Interviewer: The target is the Knr4/Smi1-like domain-containing protein from Adhaeretor mobilis.

Target sequence: MGLMGLKSTHVSKSAVYPSIPTQYKVFVNERGLFEGFTSGRPGYIRLWALENIMEFNADLSVDELAPGYIAFAGNGAGEVAAFDGTGAVFMLPMIGMEAQYADPIASSFSELAGRFKYSRRPSVVMRVWRQFKFLFHPLRK

Starting minibinder: MKKILIKILSYIIRILELYEKKSGKKNKKHYPKLKKRFLKDTVEFFNSTSENDLENFKNYMERRLPRMEKYAKKK

Designer: Every structure and outcome here is a computed prediction, not a laboratory measurement.

Interviewer: In the binder's second helix, Leu34 packs on the target's Leu60 and Met94. Which way does Leu34Ile shift affinity?

Designer: Sharply upward, the predictions say. Isoleucine keeps both contacts, while binder Lys29 gains a salt bridge to target Glu64. Its branching may suit this hydrophobic patch better. This mutant becomes the parent sequence.

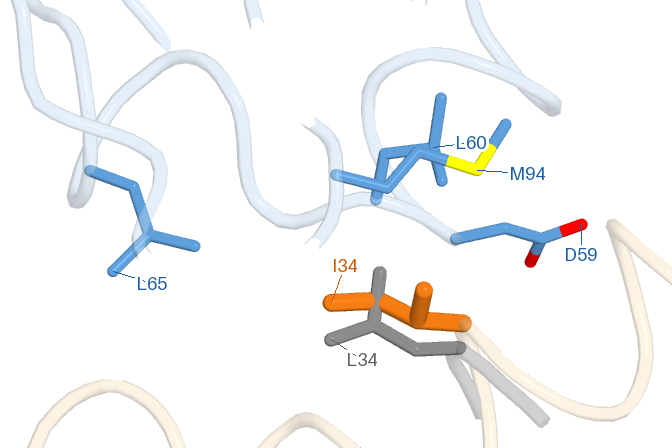
Leu34Ile near target Leu60 and Met94, with the old side chain gray, the new orange and target residues blue. The close-ups each come from a single predicted structure, whose polar contacts are dashed; the text goes by what most predictions agree on, which may be fewer bonds.

Interviewer: Binder Leu18, in the first helix, rests on target Ile95. Is binding gained or reduced with Leu18Ala?

Designer: Predicted binding is reduced. The contact disappears and the pose shifts, probably because alanine is too short to reach.

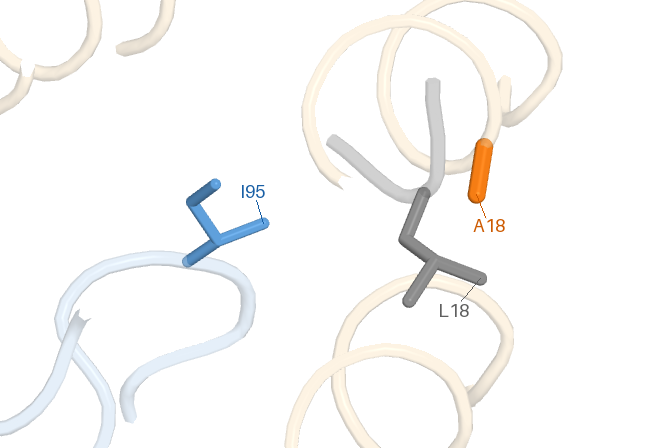
Leu18Ala near target Ile95.

Interviewer: In the third helix, binder Tyr60 packs on target Tyr44 and hydrogen-bonds to Pro42 and Asn75. Binder Arg64 pairs with target Glu79, and Arg67 with Glu79 and Asp103. How would a mutant with Tyr60Ala, Arg64Ser and Arg67Glu compare?

Designer: Far lower predicted affinity, with no reliable placement on the target. Losing the ring and both positive charges, while aiming an acid at acids, plausibly dismantles this side of the interface.

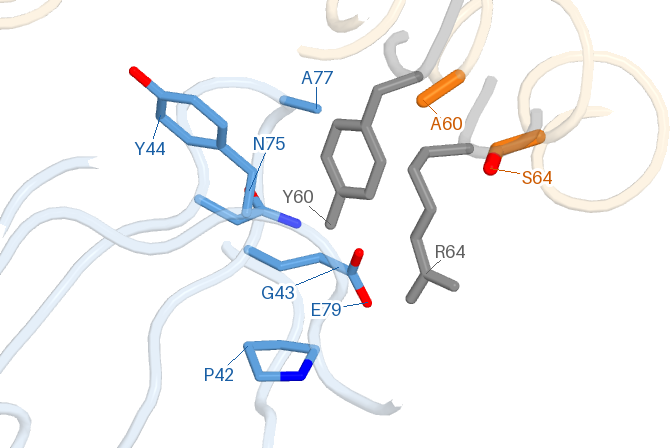
Tyr60Ala and Arg64Ser laid onto the earlier pose, near target Tyr44, Asn75 and Glu79.

Interviewer: Binder Tyr19 touches target Met94 and Ile95. Would you expect Tyr19Leu to help, combined with Arg64Gln and Arg67Gly at those salt bridges?

Designer: No, they should hinder engagement. The binder docks differently, with Leu19 on target Ile95, Leu135 and Leu139. Neither arginine replacement holds a contact, so lost charge pairing may contribute.

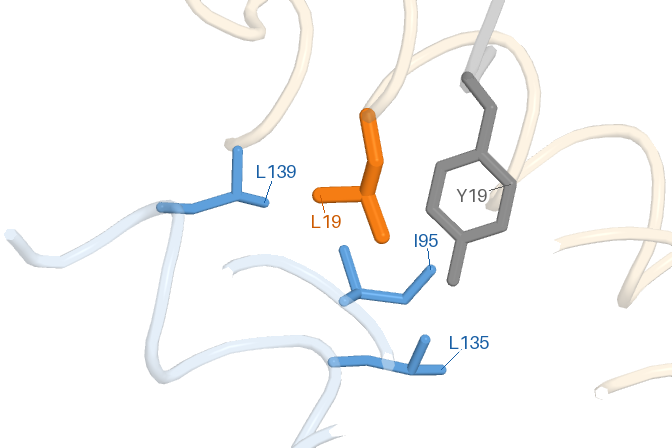
Tyr19Leu near target Ile95, Leu135 and Leu139, with the old binder laid onto the new pose.

Interviewer: Binder Ile15 sits against target Ala77. Predict the direction for Ile15Leu plus Tyr60Val, which replaces the hydrogen-bonding ring.

Designer: Downward; affinity likely drops steeply. Leu15 only grazes target Ile95, and Val60 target Ala77. Valine cannot supply tyrosine's reach or hydroxyl, a likely cost, though the swaps aren't separated.

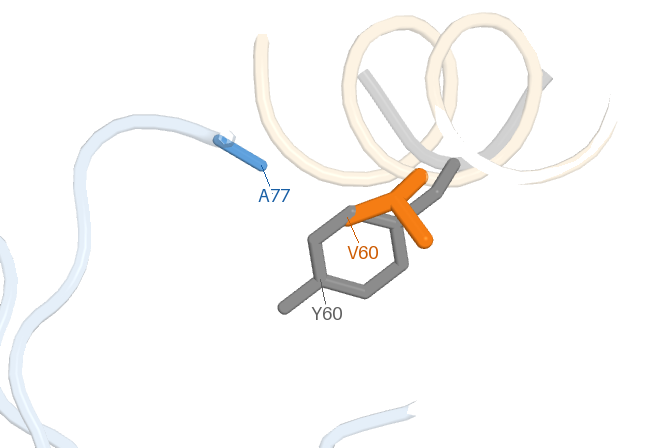
Tyr60Val near target Ala77, with the old binder laid onto the new pose.

Interviewer: Binder Asp53 lies against target Phe37. Does Asp53Gln gain or reduce binding?

Designer: It reduces modelled binding. Glutamine still meets Phe37, but the pose shifts and binder Tyr60 leaves target Tyr44. The local contact doesn't explain why.

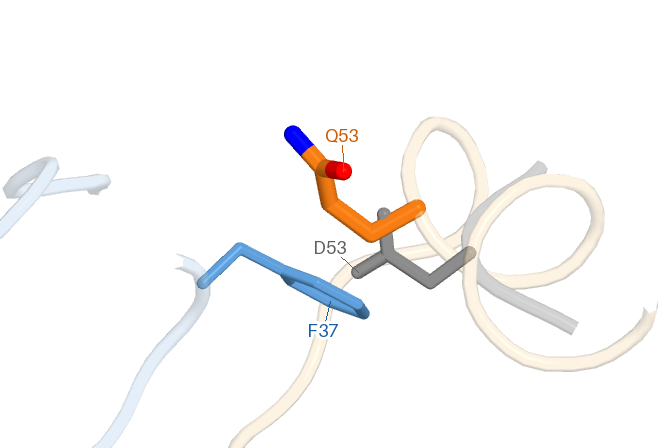
Asp53Gln beside target Phe37.

Interviewer: Binder Glu44 brushes target Arg46. Imagine Glu44Met together with Arg67Gly, at the bridges to target Glu79 and Asp103. How does affinity compare?

Designer: It is predicted to be much lower. Methionine packs on target Glu35 and Arg46, but Gly67 holds nothing and the pose moves. The new packing apparently cannot offset the lost charges, and glycine may loosen the helix.

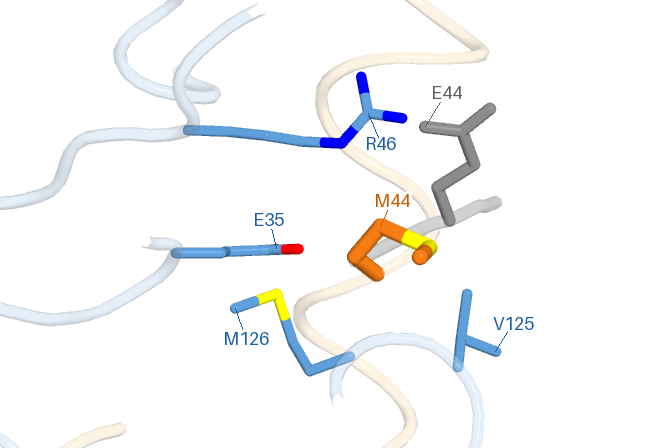
Glu44Met near target Glu35 and Arg46.

Interviewer: Binder Asn47 skims target Arg130, while binder Arg64 contacts target Ala77 and Glu79. Should Asn47Asp with Arg64His help?

Designer: No, they should hinder engagement considerably. The pose shifts and neither new residue keeps a contact. Histidine, shorter and mostly neutral, probably cannot sustain the salt bridge.

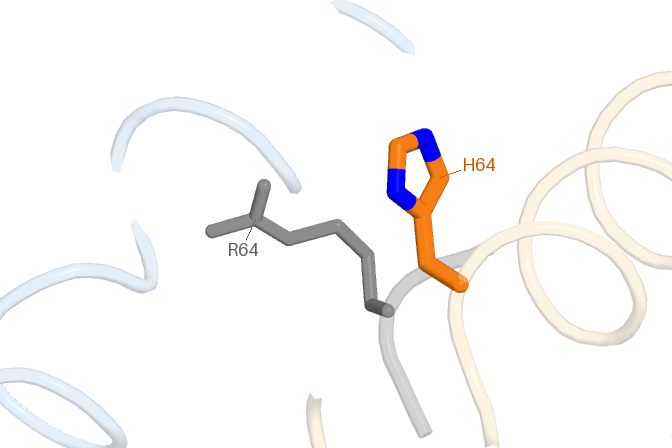
Arg64His, with the old binder laid onto the new pose and no target residue close enough to draw.

Interviewer: Binder His30 hydrogen-bonds to target Ser61 and Glu64. Binder Ile15 touches target Ala77, and binder Ala72 grazes target Ile95. Which way do Ile15Gln, His30Phe and Ala72Ile move affinity?

Designer: Far downward, by prediction. In a shifted pose, Phe30 retains packing but cannot make those hydrogen bonds, while Gln15 and Ile72 hold no contacts. Any of these losses could matter.

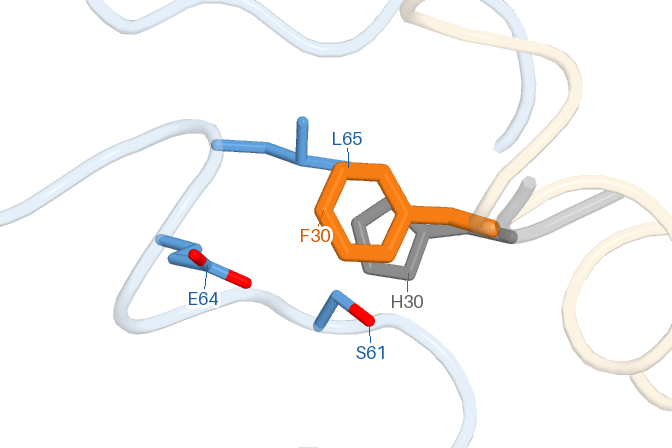
His30Phe near target Ser61, Glu64 and Leu65.

Interviewer: Binder Met68 packs on target Gly78, Glu79 and Ile95. Is binding gained or reduced with Met68Ala plus His30Lys, at the Ser61 and Glu64 site?

Designer: Gained, in the prediction. Lys30 forms a salt bridge with target Glu64, while Ala68 loses contact. The binder resettles, bringing its Tyr19 to target Pro93, Lys26 to Glu98 and Tyr31 to Ile95. Charge pairing and freed space may both help. This is the new parent sequence.

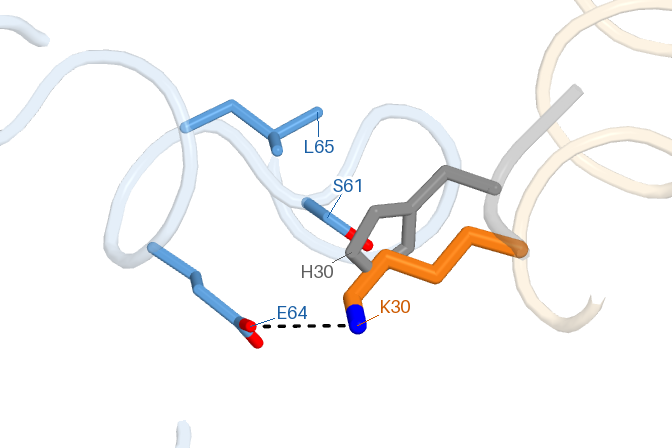
His30Lys near target Ser61, Glu64 and Leu65.

Interviewer: Binder Tyr71 packs on target Pro93 and Tyr101 and hydrogen-bonds to the Gly96 backbone. How would a version differing only by Tyr71Arg compare?

Designer: Much lower expected affinity. Arginine scarcely reaches either ring, suggesting that this patch prefers a flat aromatic face to a flexible charged chain.

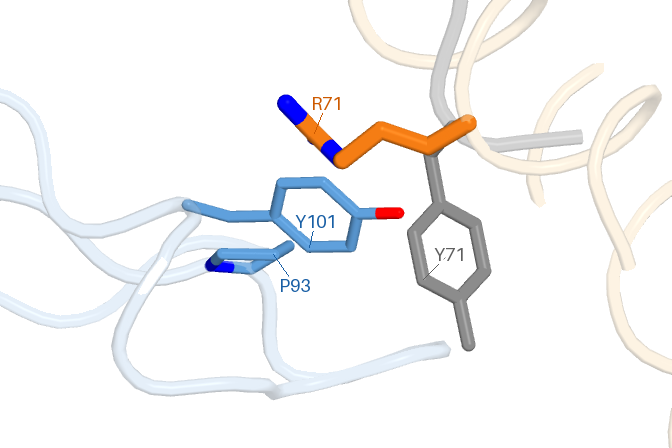
Tyr71Arg near target Pro93 and Tyr101, with the old binder laid onto the new pose.

Interviewer: Binder Met1 has no stable contact, Lys30 pairs with target Glu64, and binder Met61 rests on target Ala77. Would Met1Ile, Lys30Arg and Met61Ile help?

Designer: No, they should hinder engagement greatly. Arg30 keeps the salt bridge and Ile61 the packing, yet the pose shifts and binder Tyr60 loses target Tyr44 and a hydrogen bond. The swapped residues' contacts don't identify a cause.

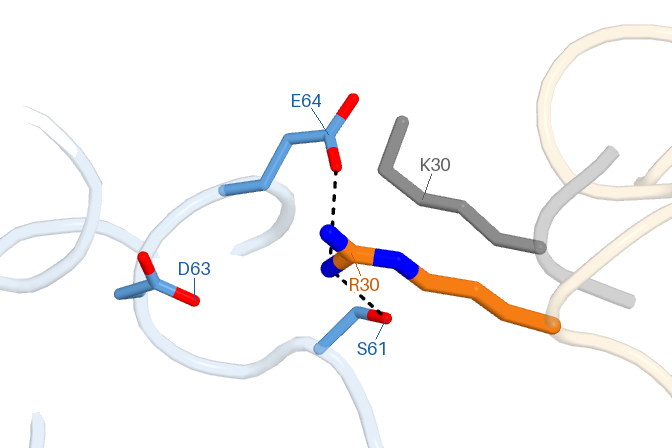
Lys30Arg near target Ser61, Asp63 and Glu64.

Interviewer: Binder Arg64 now hydrogen-bonds to the target's Ala77 backbone as well as pairing with Glu79. Predict the direction for Arg64Asn.

Designer: Downward; affinity likely falls a long way. Asparagine makes only glancing contact with both. In this parent sequence, arginine's reach and charge appear important.

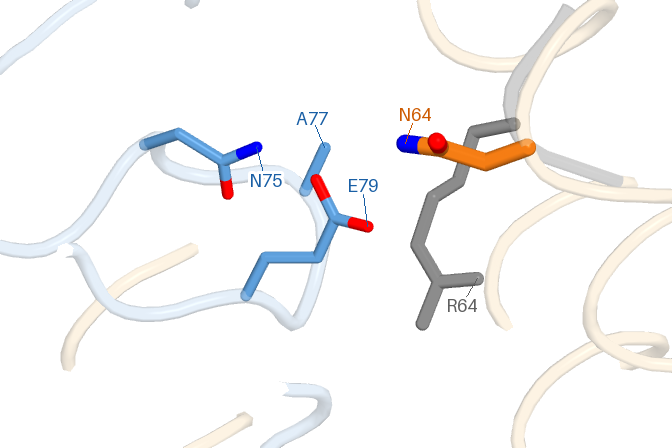
Arg64Asn near target Ala77 and Glu79, with the old binder laid onto the new pose.

Interviewer: Binder Leu5 packs on target Val128, binder Asp53 on target Phe37, and binder Phe57 on target Phe37 and Tyr44. Do Leu5Tyr, Asp53Gln and Phe57Val gain or reduce binding?

Designer: Predicted binding is gained. All three new residues touch only lightly, but binder Tyr60 gains target Phe37 and binder Ser48 hydrogen-bonds to target Tyr44. Perhaps the smaller valine makes room. Asp53Gln alone hurt earlier, so context seems to matter. All three swaps enter the parent sequence.

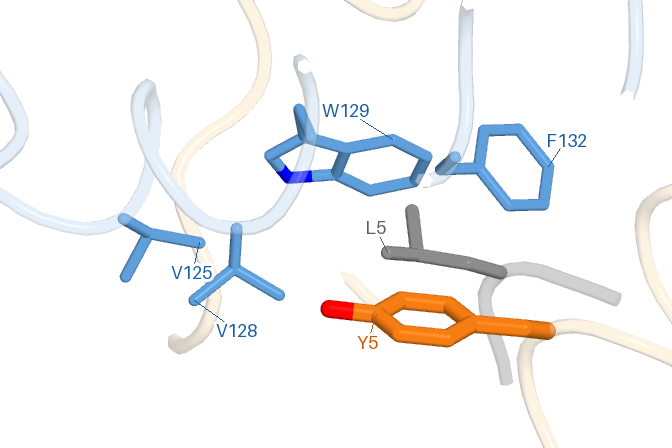
Leu5Tyr near target Val128, Trp129 and Phe132.

Interviewer: Binder Asp41 packs on target Gly74 and Met94 and hydrogen-bonds to the Gly76 backbone. Binder Phe45 lies on target Tyr44 and Gly76. How would Asp41Tyr with Phe45Tyr compare?

Designer: Far lower predicted affinity, and no dependable pose. Both swaps add bulk against the target's glycine-rich stretch, where there is probably little room.

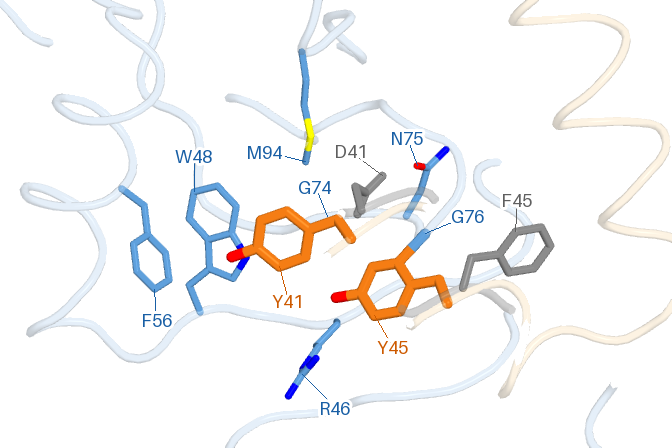
Asp41Tyr and Phe45Tyr near target Gly74, Gly76 and Met94.

Interviewer: Binder Glu20 grazes target Ile95, and binder Ile34 packs on target Leu60 and Ile95. Binder Arg37 covers target Phe56 and Leu60 and pairs with Asp59. Should Glu20Asp, Ile34Met and Arg37Asn help?

Designer: No, they should hinder engagement. Asp20 changes little, but Met34 loses Leu60. Asn37 gives up Phe56 and trades the salt bridge for a backbone hydrogen bond. Thinner packing and lost charge may both count.

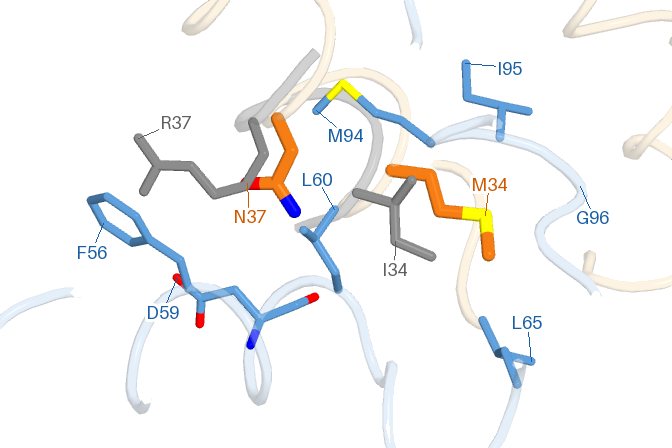
Ile34Met and Arg37Asn near target Phe56, Asp59, Leu60 and Ile95.

Interviewer: Binder Val57 brushes target Phe37, and binder Arg64 now just packs on target Ala77. Which way do Val57Leu and Arg64Gln shift affinity?

Designer: Neither direction; affinity is likely about unchanged. Both contacts persist. Arg64 has no salt bridge left to lose here, which may be why glutamine suffices. The parent sequence stays.

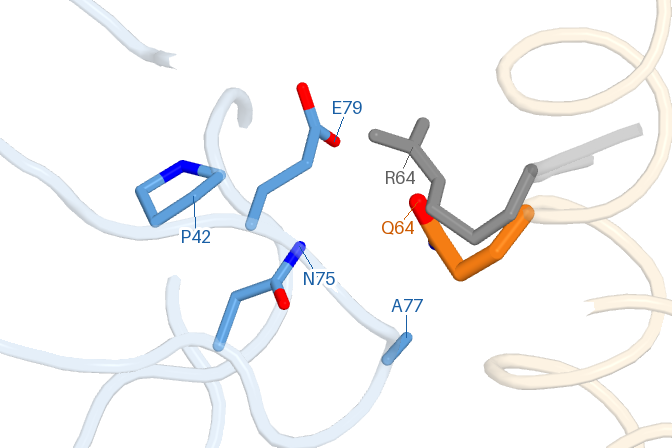
Arg64Gln near target Ala77 and Glu79.

Interviewer: Binder Ile34 meets target Leu60 and Ile95, and binder Leu39 target Phe136. Binder Tyr71 lies on target Pro93 and Tyr101 and hydrogen-bonds to Glu79. Is binding gained or reduced with Ile34Val, Leu39Ile and Tyr71Arg?

Designer: Greatly reduced, by prediction. Val34 and Ile39 keep their partners, but Arg71 loses Tyr101 and Glu79, despite a hydrogen bond to the target's Gly96 backbone. Its earlier result alone makes Tyr71Arg the main suspect.

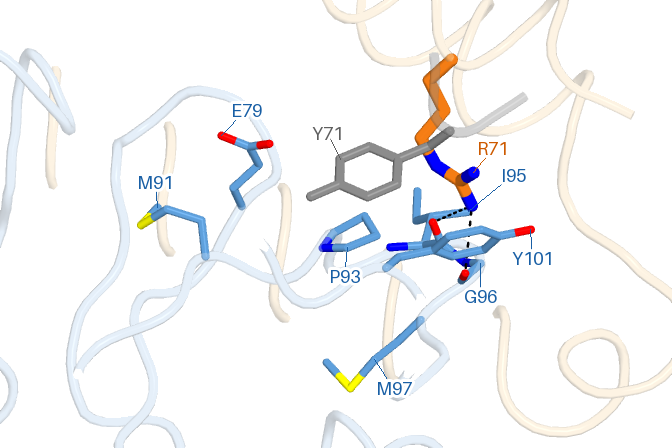
Tyr71Arg near target Glu79, Pro93, Gly96 and Tyr101.

Interviewer: Which design is best overall?

Designer: The one carrying Leu5Tyr, His30Lys, Leu34Ile, Asp53Gln, Phe57Val and Met68Ala. It is predicted to bind far better than the start, with a confidently modelled interface.

Final sequence: MKKIYIKILSYIIRILELYEKKSGKKNKKKYPKIKKRFLKDTVEFFNSTSENQLENVKNYMERRLPRAEKYAKKK

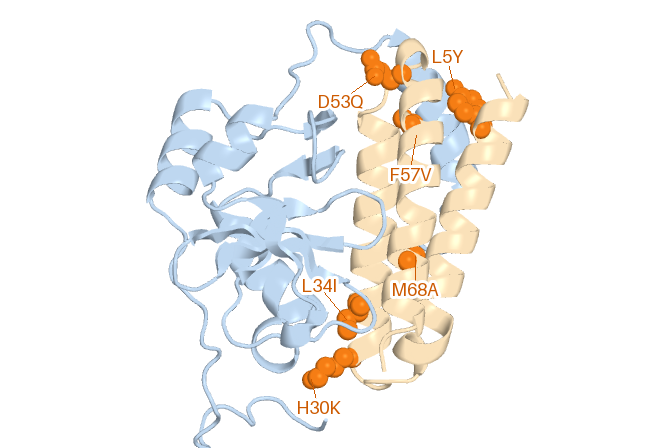
The final complex, target pale blue and binder pale orange, with side chains differing from the start as orange spheres.

Interviewer: What does this target want from a binder?

Designer: The predictions favor hydrophobic packing on the target's Leu60, Met94 and Ile95, supplied by binder Ile34, Phe38, Tyr19 and Tyr31. They favor tyrosine at binder position 71, against target Pro93 and Tyr101, and at 60, against target Phe37, Tyr44 and Asn75.

Positive side chains suit the target's acids, with binder Lys30 facing Glu64, Arg37 facing Asp59, and Arg67 facing Glu79 and Asp103, although these are only swapped in combination. Binder position 64 appears to need arginine when the pose lets it reach target Glu79.

They disfavor adding bulk at binder positions 41 and 45 together, replacing Tyr60 or Tyr71, and removing working salt bridges. Smaller residues at binder positions 57 and 68 can be part of an improvement, so each swap is best judged by how the whole interface settles.